# Sequence changes in a minibinder against ferrous iron transport protein A

The target is ferrous iron transport protein A from Actinomycetes.

Target sequence: MIPGPAPVPDAASAREREAVERILGRPLSQSWPAGALAPGSRVVVLRDPAWDGPWKIEFQGTIDAMGAPEPVQHPHAHPGELTYWVTFDAPQRDSDGCGPYRKAQIWGRYLRSEPDPEVGA

Starting binder sequence: MRRREKEEQVERLARALEEVLRRRGAKPEEVERYAEKLRRFLRRFYRGRVEEVKLYADDEGVVIKFTFKNGHVAFISYDFDSLDEFIELISQ

The two are predicted to dock like this:
């Protein structure tokens, strides 16, 4: 299996990546795993009623090239599960009304891809 | 305990904003007022599902990372080109 070429983020995304790397204290991966959702992919962020996530509703976003997906570091995650950078179509509030958030790291199992955007939506 | 640790994070983040504002030439009373707005904004998140808040700020903008108790992560990002917009956001 040969990984595809790394996507090139735009200038605004590059500045945001640097800020996030400062917060995390490490570089974000730019090595896109084979079989992962591609940057620019349209997705729906799903709820998981079995694990009380922050979101009350489902909403749309886009896989962000700011960083490649990375393994989830959490006991609830499936083995090999990836977390993705997702930019939201609209700012979102969590289930307690806090926000507005514009981007998040979302685990792969809470994403459903939408290959064709809805016309006139 | 855990509440004390959250207040220490809020204070650390407020001091980071104060430093940015001072470097941009804000008057001392403006610095204090904006930092207090940030404190109130951040404390609101801790009343809900957010466990940890981290902030990076420089002369151009701010990024705030929110870690939820269940391990999810979300972000707020703003450019200081429109400082009034950021202050309005954190004042709601």
């Amino acid at each position: 299996m040969i990984p595809g070429p790394a996507p090139v983020p735009d200038a605004a995304s590059a500045r945001e990546r640097e800020a996030v790397e400062r917060i995390l204290g490490r570089p974000l991966s730019q090595s896109w795993p084979a079989g992962a959702l591609a940057p620019g992919s349209r997705v729906v962020v799903l709820r998981d009623p079995a694990w009380d996530g922050p979101w009350k509703i489902e909403f749309q976003g886009t896989i962000d090239a700011m960083g490649a997906p990375e393994p989830v570091q959490h006991p609830h995650a499936h083995p090999g599960e990836l977390t993705y950078w997702v930019t939201f179509d609209a700012p979102q509030r969590d289930s307690d009304g806090c926000g507005p958030y514009r981007k998040a790291q979302i685990w792969g199992r809470y994403l459903r891809s939408e290959p064709d955007p809805e016309v006139g939506a | 305990m855990r509440r004390r640790e959250k207040e220490e994070q809020v204070e650390r983040l407020a001091r980071a904003l104060e430093e940015v504002l001072r470097r941009r030439g804000a008057k001392p009373e403006e610095v204090e007022r904006y930092a207090e707005k940030l404190r109130r904004f951040l404390r609101r998140f801790y009343r809900g599902r957010v466990e940890e808040v981290k902030l990076y700020a420089d002369d151009e903008g701010v990024v705030i990372k929110f870690t939820f108790k269940n391990g999810h992560v979300a972000f707020i990002s703003y450019d200081f080109d429109s400082l009034d917009e950021f202050i309005e956001l954190i004042s709601q």

All structures and binding outcomes described here are predictions, with no experimental measurement behind them.

## 1. Tyr56Glu/Gly71Thr

Predicted engagement of the target wanes in the Tyr56Glu/Gly71Thr variant. On the binder's first strand, Glu56 keeps the tyrosine's contacts with target Ala19, Arg22 and Ile23 and adds a salt bridge to Arg22. On the third strand, Thr71 rests against target His74, which glycine only grazed. Binder Asn70 loses its backbone hydrogen bond to that histidine, while binder Ser77 gains a hydrogen bond to target Glu16.

A carboxylate may suit this partly nonpolar patch less well than a ring, or threonine may strain a backbone suited to glycine; the effects cannot be separated. The starting sequence remains the working design.

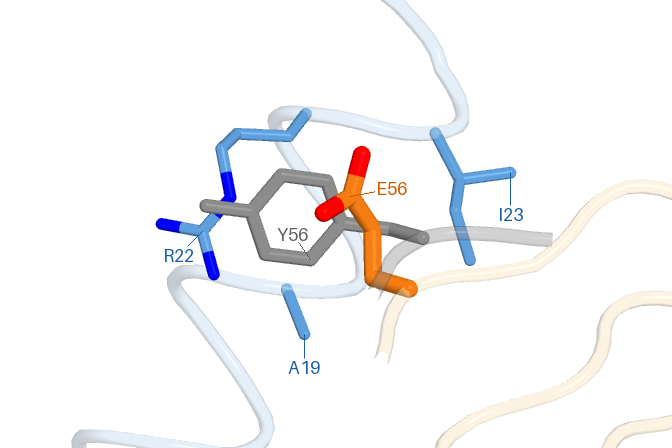
Tyr56Glu beside target Ala19, Arg22 and Ile23, with the old side chain in gray, the new one in orange and target residues in blue. Each close-up shows one of several predicted models, with close polar atoms joined by dashes; the discussion ignores those that don't recur across predictions.

## 2. Asn70Lys

If Asn70Lys is made, the binder is expected to bind about equally well. In this binder loop, asparagine lies against target Trp51 and hydrogen-bonds to target Asp52 and His74. Lysine stays against Trp51 but exchanges those bonds for one to the Trp51 backbone, and binder Ser77 again bonds to target Glu16. The gains and losses appear to balance, and the change is not retained.

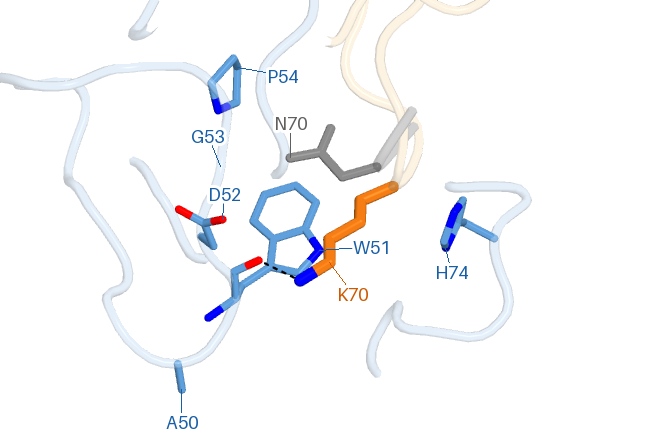
Asn70Lys with target residues Ala50 to Pro54 and His74.

## 3. Phe45Met/Ser77Arg

In the Phe45Met/Ser77Arg variant, the binder's modelled hold on the target is weaker. Phe45, on the binder's second helix, sits against target Cys98, Gly99 and Tyr101, whereas methionine keeps only Cys98. On the third strand, Arg77 replaces a marginally engaged serine and brings positive charge close to target Arg15. The salt bridge from binder Asp79 to that arginine disappears, as do backbone hydrogen bonds to target His74 and Arg102.

Reduced packing and charge repulsion could each contribute, despite some new contacts elsewhere. Neither change is kept.

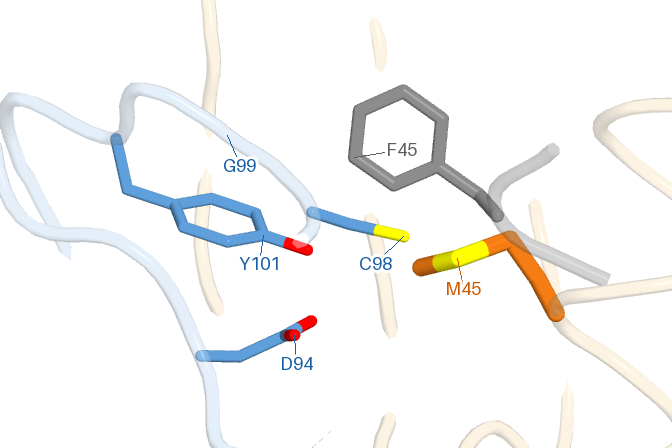
Phe45Met with target Asp94, Cys98, Gly99 and Tyr101.

## 4. Tyr56His/Phe68Tyr

The Tyr56His/Phe68Tyr variant shows improved predicted binding. Binder His56 meets the same target residues as the tyrosine did: Ala19, Arg22 and Ile23. On the second strand, Tyr68 preserves the phenylalanine's fit against target Pro54, Asp94 and Tyr101 and adds hydrogen bonds to Asp94 and Tyr101. Nearby, binder Phe75 gains contact with target Gln105 and loses a backbone hydrogen bond to target Arg102.

A hydroxyl that finds polar partners at no cost to ring packing is a plausible source of the gain, although neither change is tested alone. Both enter the working design.

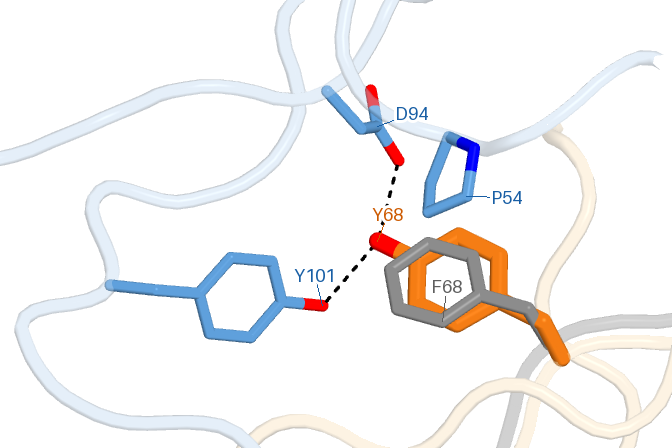
Phe68Tyr with target Pro54, Asp94 and Tyr101.

## 5. Phe45Tyr

For the Phe45Tyr variant, the computed strength of binding shrinks. Binder Tyr45 still touches target Cys98 and forms a hydrogen bond to the target's Gly99 backbone, but it gives up the packing against Gly99 and Tyr101. Contact with target Gln105 also passes from binder Phe75 to Val73. In contrast to position 68, the added hydroxyl comes at the expense of ring contacts, which seem to be worth more than the new bond. The working design keeps Phe45.

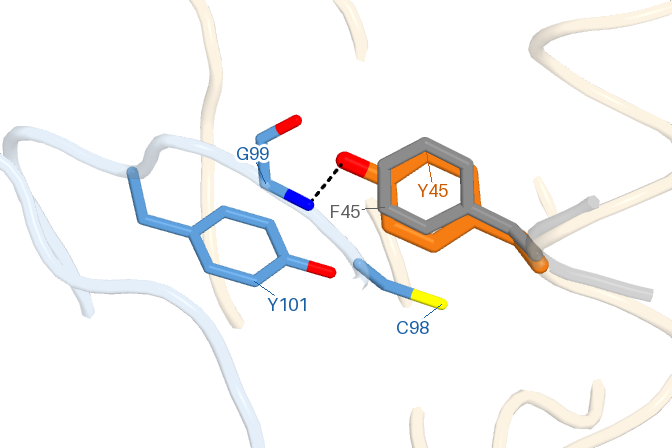
Phe45Tyr with target Cys98, Gly99 and Tyr101.

## 6. Phe45Gln/Leu55Tyr

The predicted outcome of Phe45Gln/Leu55Tyr is a loss in target engagement. Binder Gln45 retains contact with target Cys98 and hydrogen-bonds to Tyr101 and the Gly99 backbone, but no longer packs against either. On the first strand, binder residue 55 only brushes target Ile23, whether leucine or tyrosine. Among other shifts, binder Phe41 reaches target Gly99, and binder Arg44 approaches the like-charged target Arg93.

The paired change prevents firm attribution. However, methionine, tyrosine and glutamine at position 45 all forfeit the same packing, which suggests that this target loop prefers a plain phenyl ring. The variant is set aside.

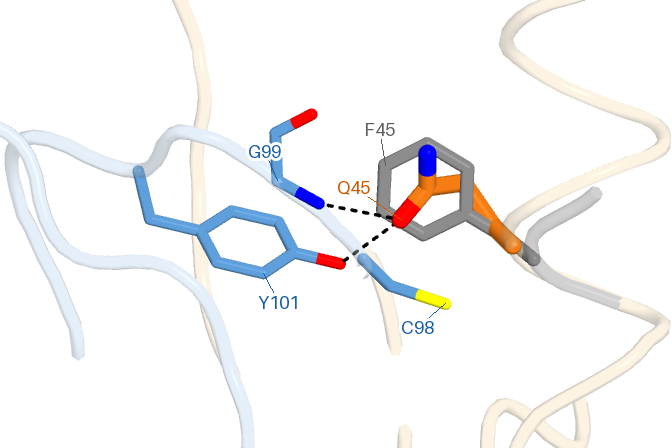
Phe45Gln with target Cys98, Gly99 and Tyr101.

## 7. Phe75Trp

Modelled engagement of the target intensifies with Phe75Trp. On the binder's third strand, phenylalanine contacts target Val20, Trp85 and Gln105 while its backbone pairs with target Lys103. Tryptophan keeps that pairing and the contacts with Val20 and Trp85, extends to Ile23 and Leu24 on the target helix, and hydrogen-bonds to Gln105. Binder Val73 also settles against Gln105.

The larger indole probably fills this hydrophobic site more completely, and it offers a hydrogen-bond donor that phenylalanine lacks. Trp75 is carried forward.

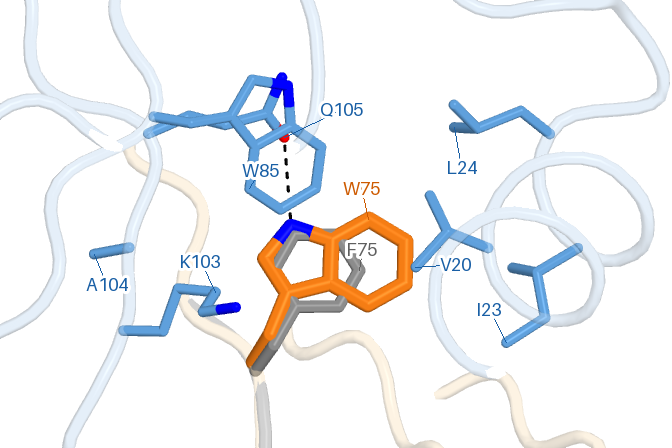
Phe75Trp with target Val20, Ile23, Leu24, Trp85 and Lys103 to Gln105.

## 8. Gly61Ile

If Gly61Ile is made, the binder is predicted to bind better. Glycine at this second-strand position has no consistent contact with the target, whereas isoleucine lies against target Arg15 and Glu16. Although charged at their tips, both residues have hydrocarbon segments that a nonpolar side chain can cover. That added surface is a likely explanation, and a β-branched residue may also steady the strand. Ile61 joins the working design.

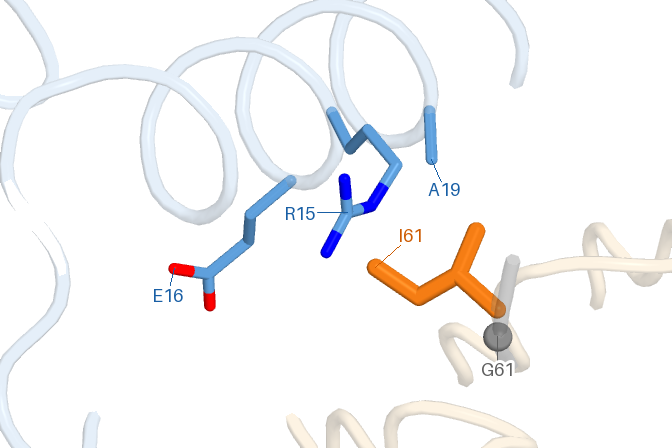
Gly61Ile with target Arg15, Glu16 and Ala19.

## 9. Leu89Asp

In the Leu89Asp variant, the binder's predicted hold is weaker. Both side chains, on the binder's third helix, touch target Pro100, but the proline ring offers a carboxylate no hydrogen-bond donor to compensate for displaced water. Binder Phe45 also loses contact with target Gly99, and binder Gln92 loses a hydrogen bond to target Arg93. The charge seems to unsettle the fit along this target loop, and Leu89 stays.

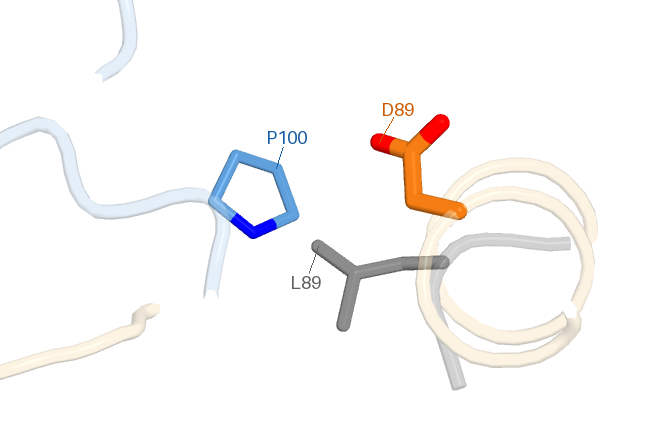
Leu89Asp with target Pro100.

## 10. Ile76Lys

The Ile76Lys variant shows reduced computed binding. Isoleucine on the binder's third strand leans on target Tyr101. Lysine maintains that contact and adds a hydrogen bond to the backbone of target Pro100, while binder Ala74 gains contact with target Trp55. The contacts alone do not explain the decline; partial burial of a charge or removal of a good strand-forming residue may be responsible. Ile76 is retained.

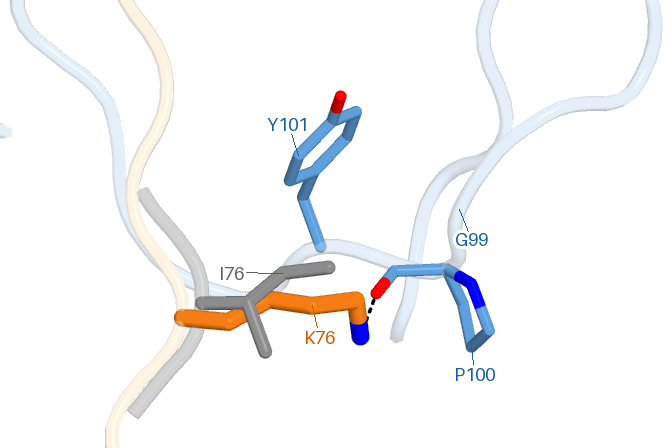
Ile76Lys with target Gly99, Pro100 and Tyr101.

## 11. Arg2Ser

For the Arg2Ser variant, predicted binding persists at about the same strength. The position lies in a loop at the binder's amino terminus, where neither residue makes lasting contact with the target. Its charge appears to matter little to the interface, and the working design is unchanged.

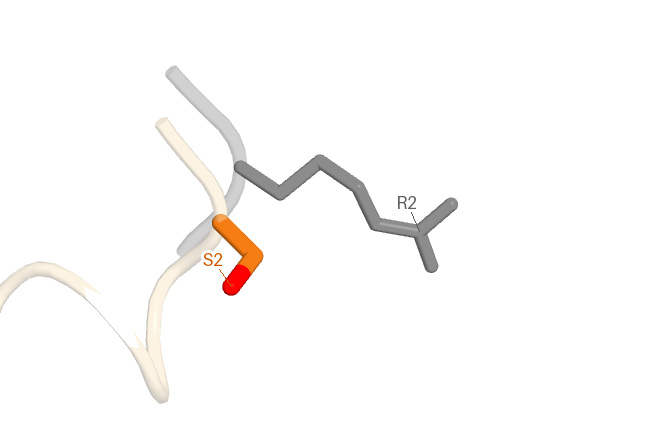
Arg2Ser, with no target residue near enough to be shown.

## 12. Val63Ala

The modelled outcome of Val63Ala is essentially no change in engagement. Valine on the binder's second strand sits against target Ala19 and Ile23, which the shorter alanine scarcely reaches. Meanwhile, binder Ile61 picks up contact with Ala19, and binder Arg49 gains a hydrogen bond to the backbone of target Gly53. These adjustments may offset the lost packing. The working design keeps Val63.

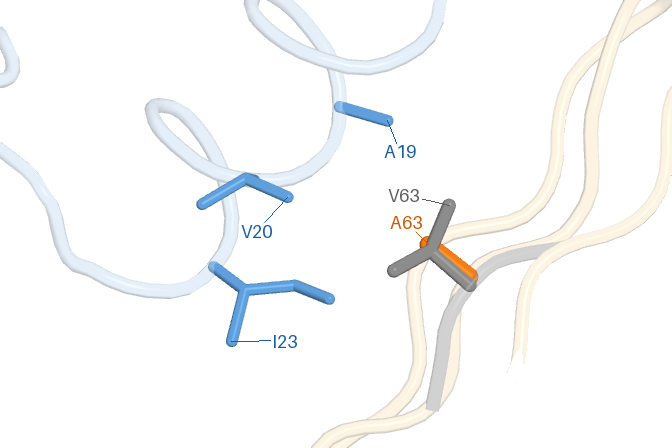
Val63Ala with target Ala19, Val20 and Ile23.

## 13. Leu17Phe

Predicted engagement of the target remains much the same with Leu17Phe. Neither side chain at this position on the binder's first helix is in regular contact with the target, so the extra bulk presumably adds no binding surface. The change is not adopted.

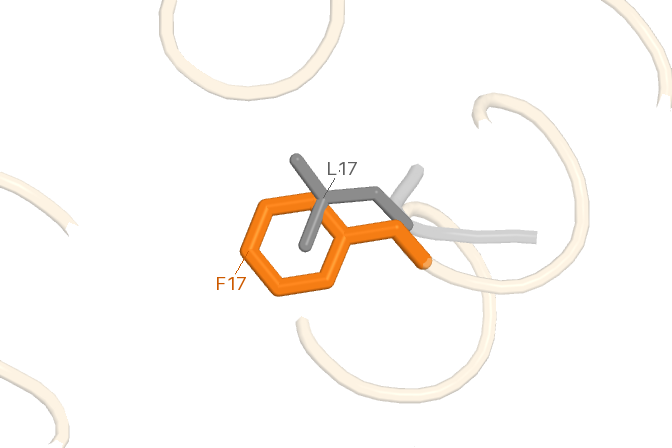
Leu17Phe, with no target residue near enough to be shown.

## 14. Arg49Met

If Arg49Met is made, the binder is expected to bind about as well as before. Arginine in this binder loop forms a salt bridge with target Asp96 and hydrogen bonds to target Ser95 and the Asp52 backbone. Methionine instead lies against target Pro54 and Asp94, with a backbone hydrogen bond to Asp96, and binder Ala74 gains contact with target Trp55.

Polar interactions compete with water, which may be why nonpolar packing can replace them here at little net cost. Arg49 remains in the working design.

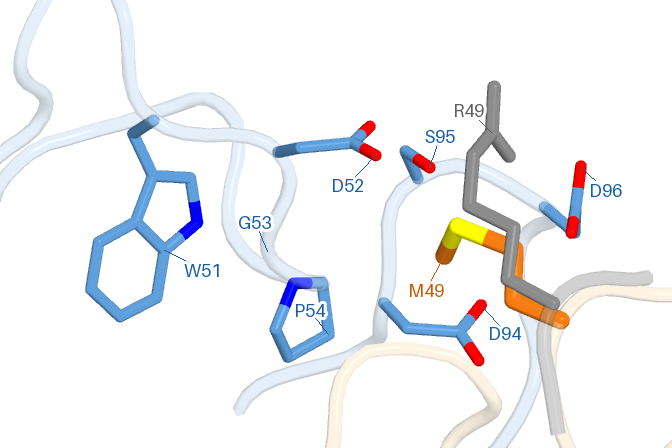
Arg49Met with target residues Trp51 to Pro54 and Asp94 to Asp96.

## 15. Asp81Leu

In the Asp81Leu variant, the binder's computed hold on the target is weaker. Neither residue in this binder loop contacts the target consistently, so the interface offers no direct explanation. Aspartate often stabilizes turns and the starts of helices, and leucine might remove such support, but this is conjecture. Asp81 is kept.

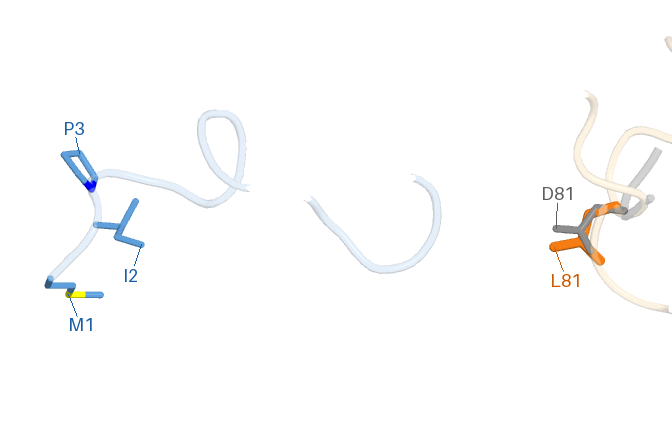
Asp81Leu with target Met1, Ile2 and Pro3.

## 16. Ser77Thr

The Ser77Thr variant shows roughly unchanged predicted binding. In the working design, this third-strand serine touches target Glu16 and hydrogen-bonds to it, and threonine does the same. The hydroxyl is preserved, and the extra methyl group appears to add little. Ser77 stays.

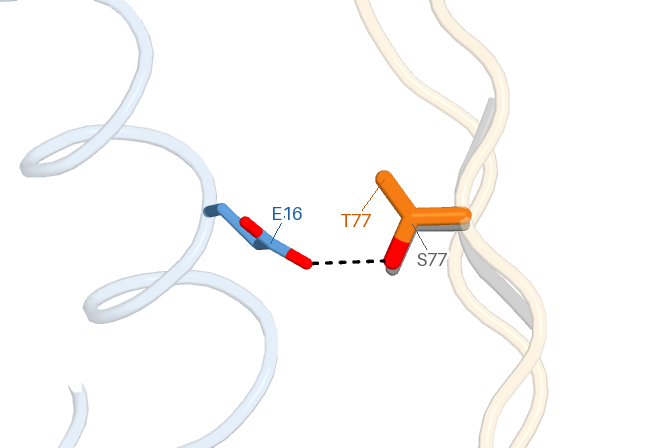
Ser77Thr with target Glu16.

## Final design and target preferences

The best design overall is variant 8, which carries Tyr56His/Gly61Ile/Phe68Tyr/Phe75Trp. It is predicted to bind far better than the starting sequence, and its interface is modelled with confidence.

Final binder sequence: MRRREKEEQVERLARALEEVLRRRGAKPEEVERYAEKLRRFLRRFYRGRVEEVKLHADDEIVVIKFTYKNGHVAWISYDFDSLDEFIELISQ

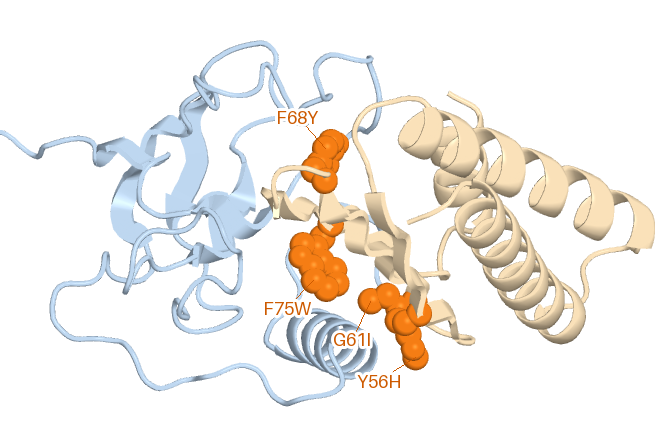
The final complex, with the target in pale blue, the binder in pale orange and side chains that differ from the start as orange spheres.

The predictions favor a binder whose third strand pairs, through the backbones of Val73 and Trp75, with target Gln105 and Lys103. Tryptophan is preferred at binder position 75, where it spans target Trp85 and the helix residues Val20, Ile23 and Leu24. Isoleucine at binder position 61 extends coverage of that helix to Arg15 and Glu16, which also have polar partners in binder Asp79 and Ser77, respectively. Binder Tyr68, favored together with His56, combines ring packing with hydrogen bonds to target Asp94 and Tyr101.

Along the target loop from Cys98 to Tyr101, the predictions favor nonpolar binder side chains: phenylalanine at 45, isoleucine at 76 and leucine at 89. There is more latitude elsewhere in the binder, with Met49, Ala63, Lys70 and Thr77 each tolerated. The predictions weigh against polar or charged replacements facing that loop, even those that add hydrogen bonds, against leucine in place of binder Asp81 and, less certainly, against positive charge near target Arg15.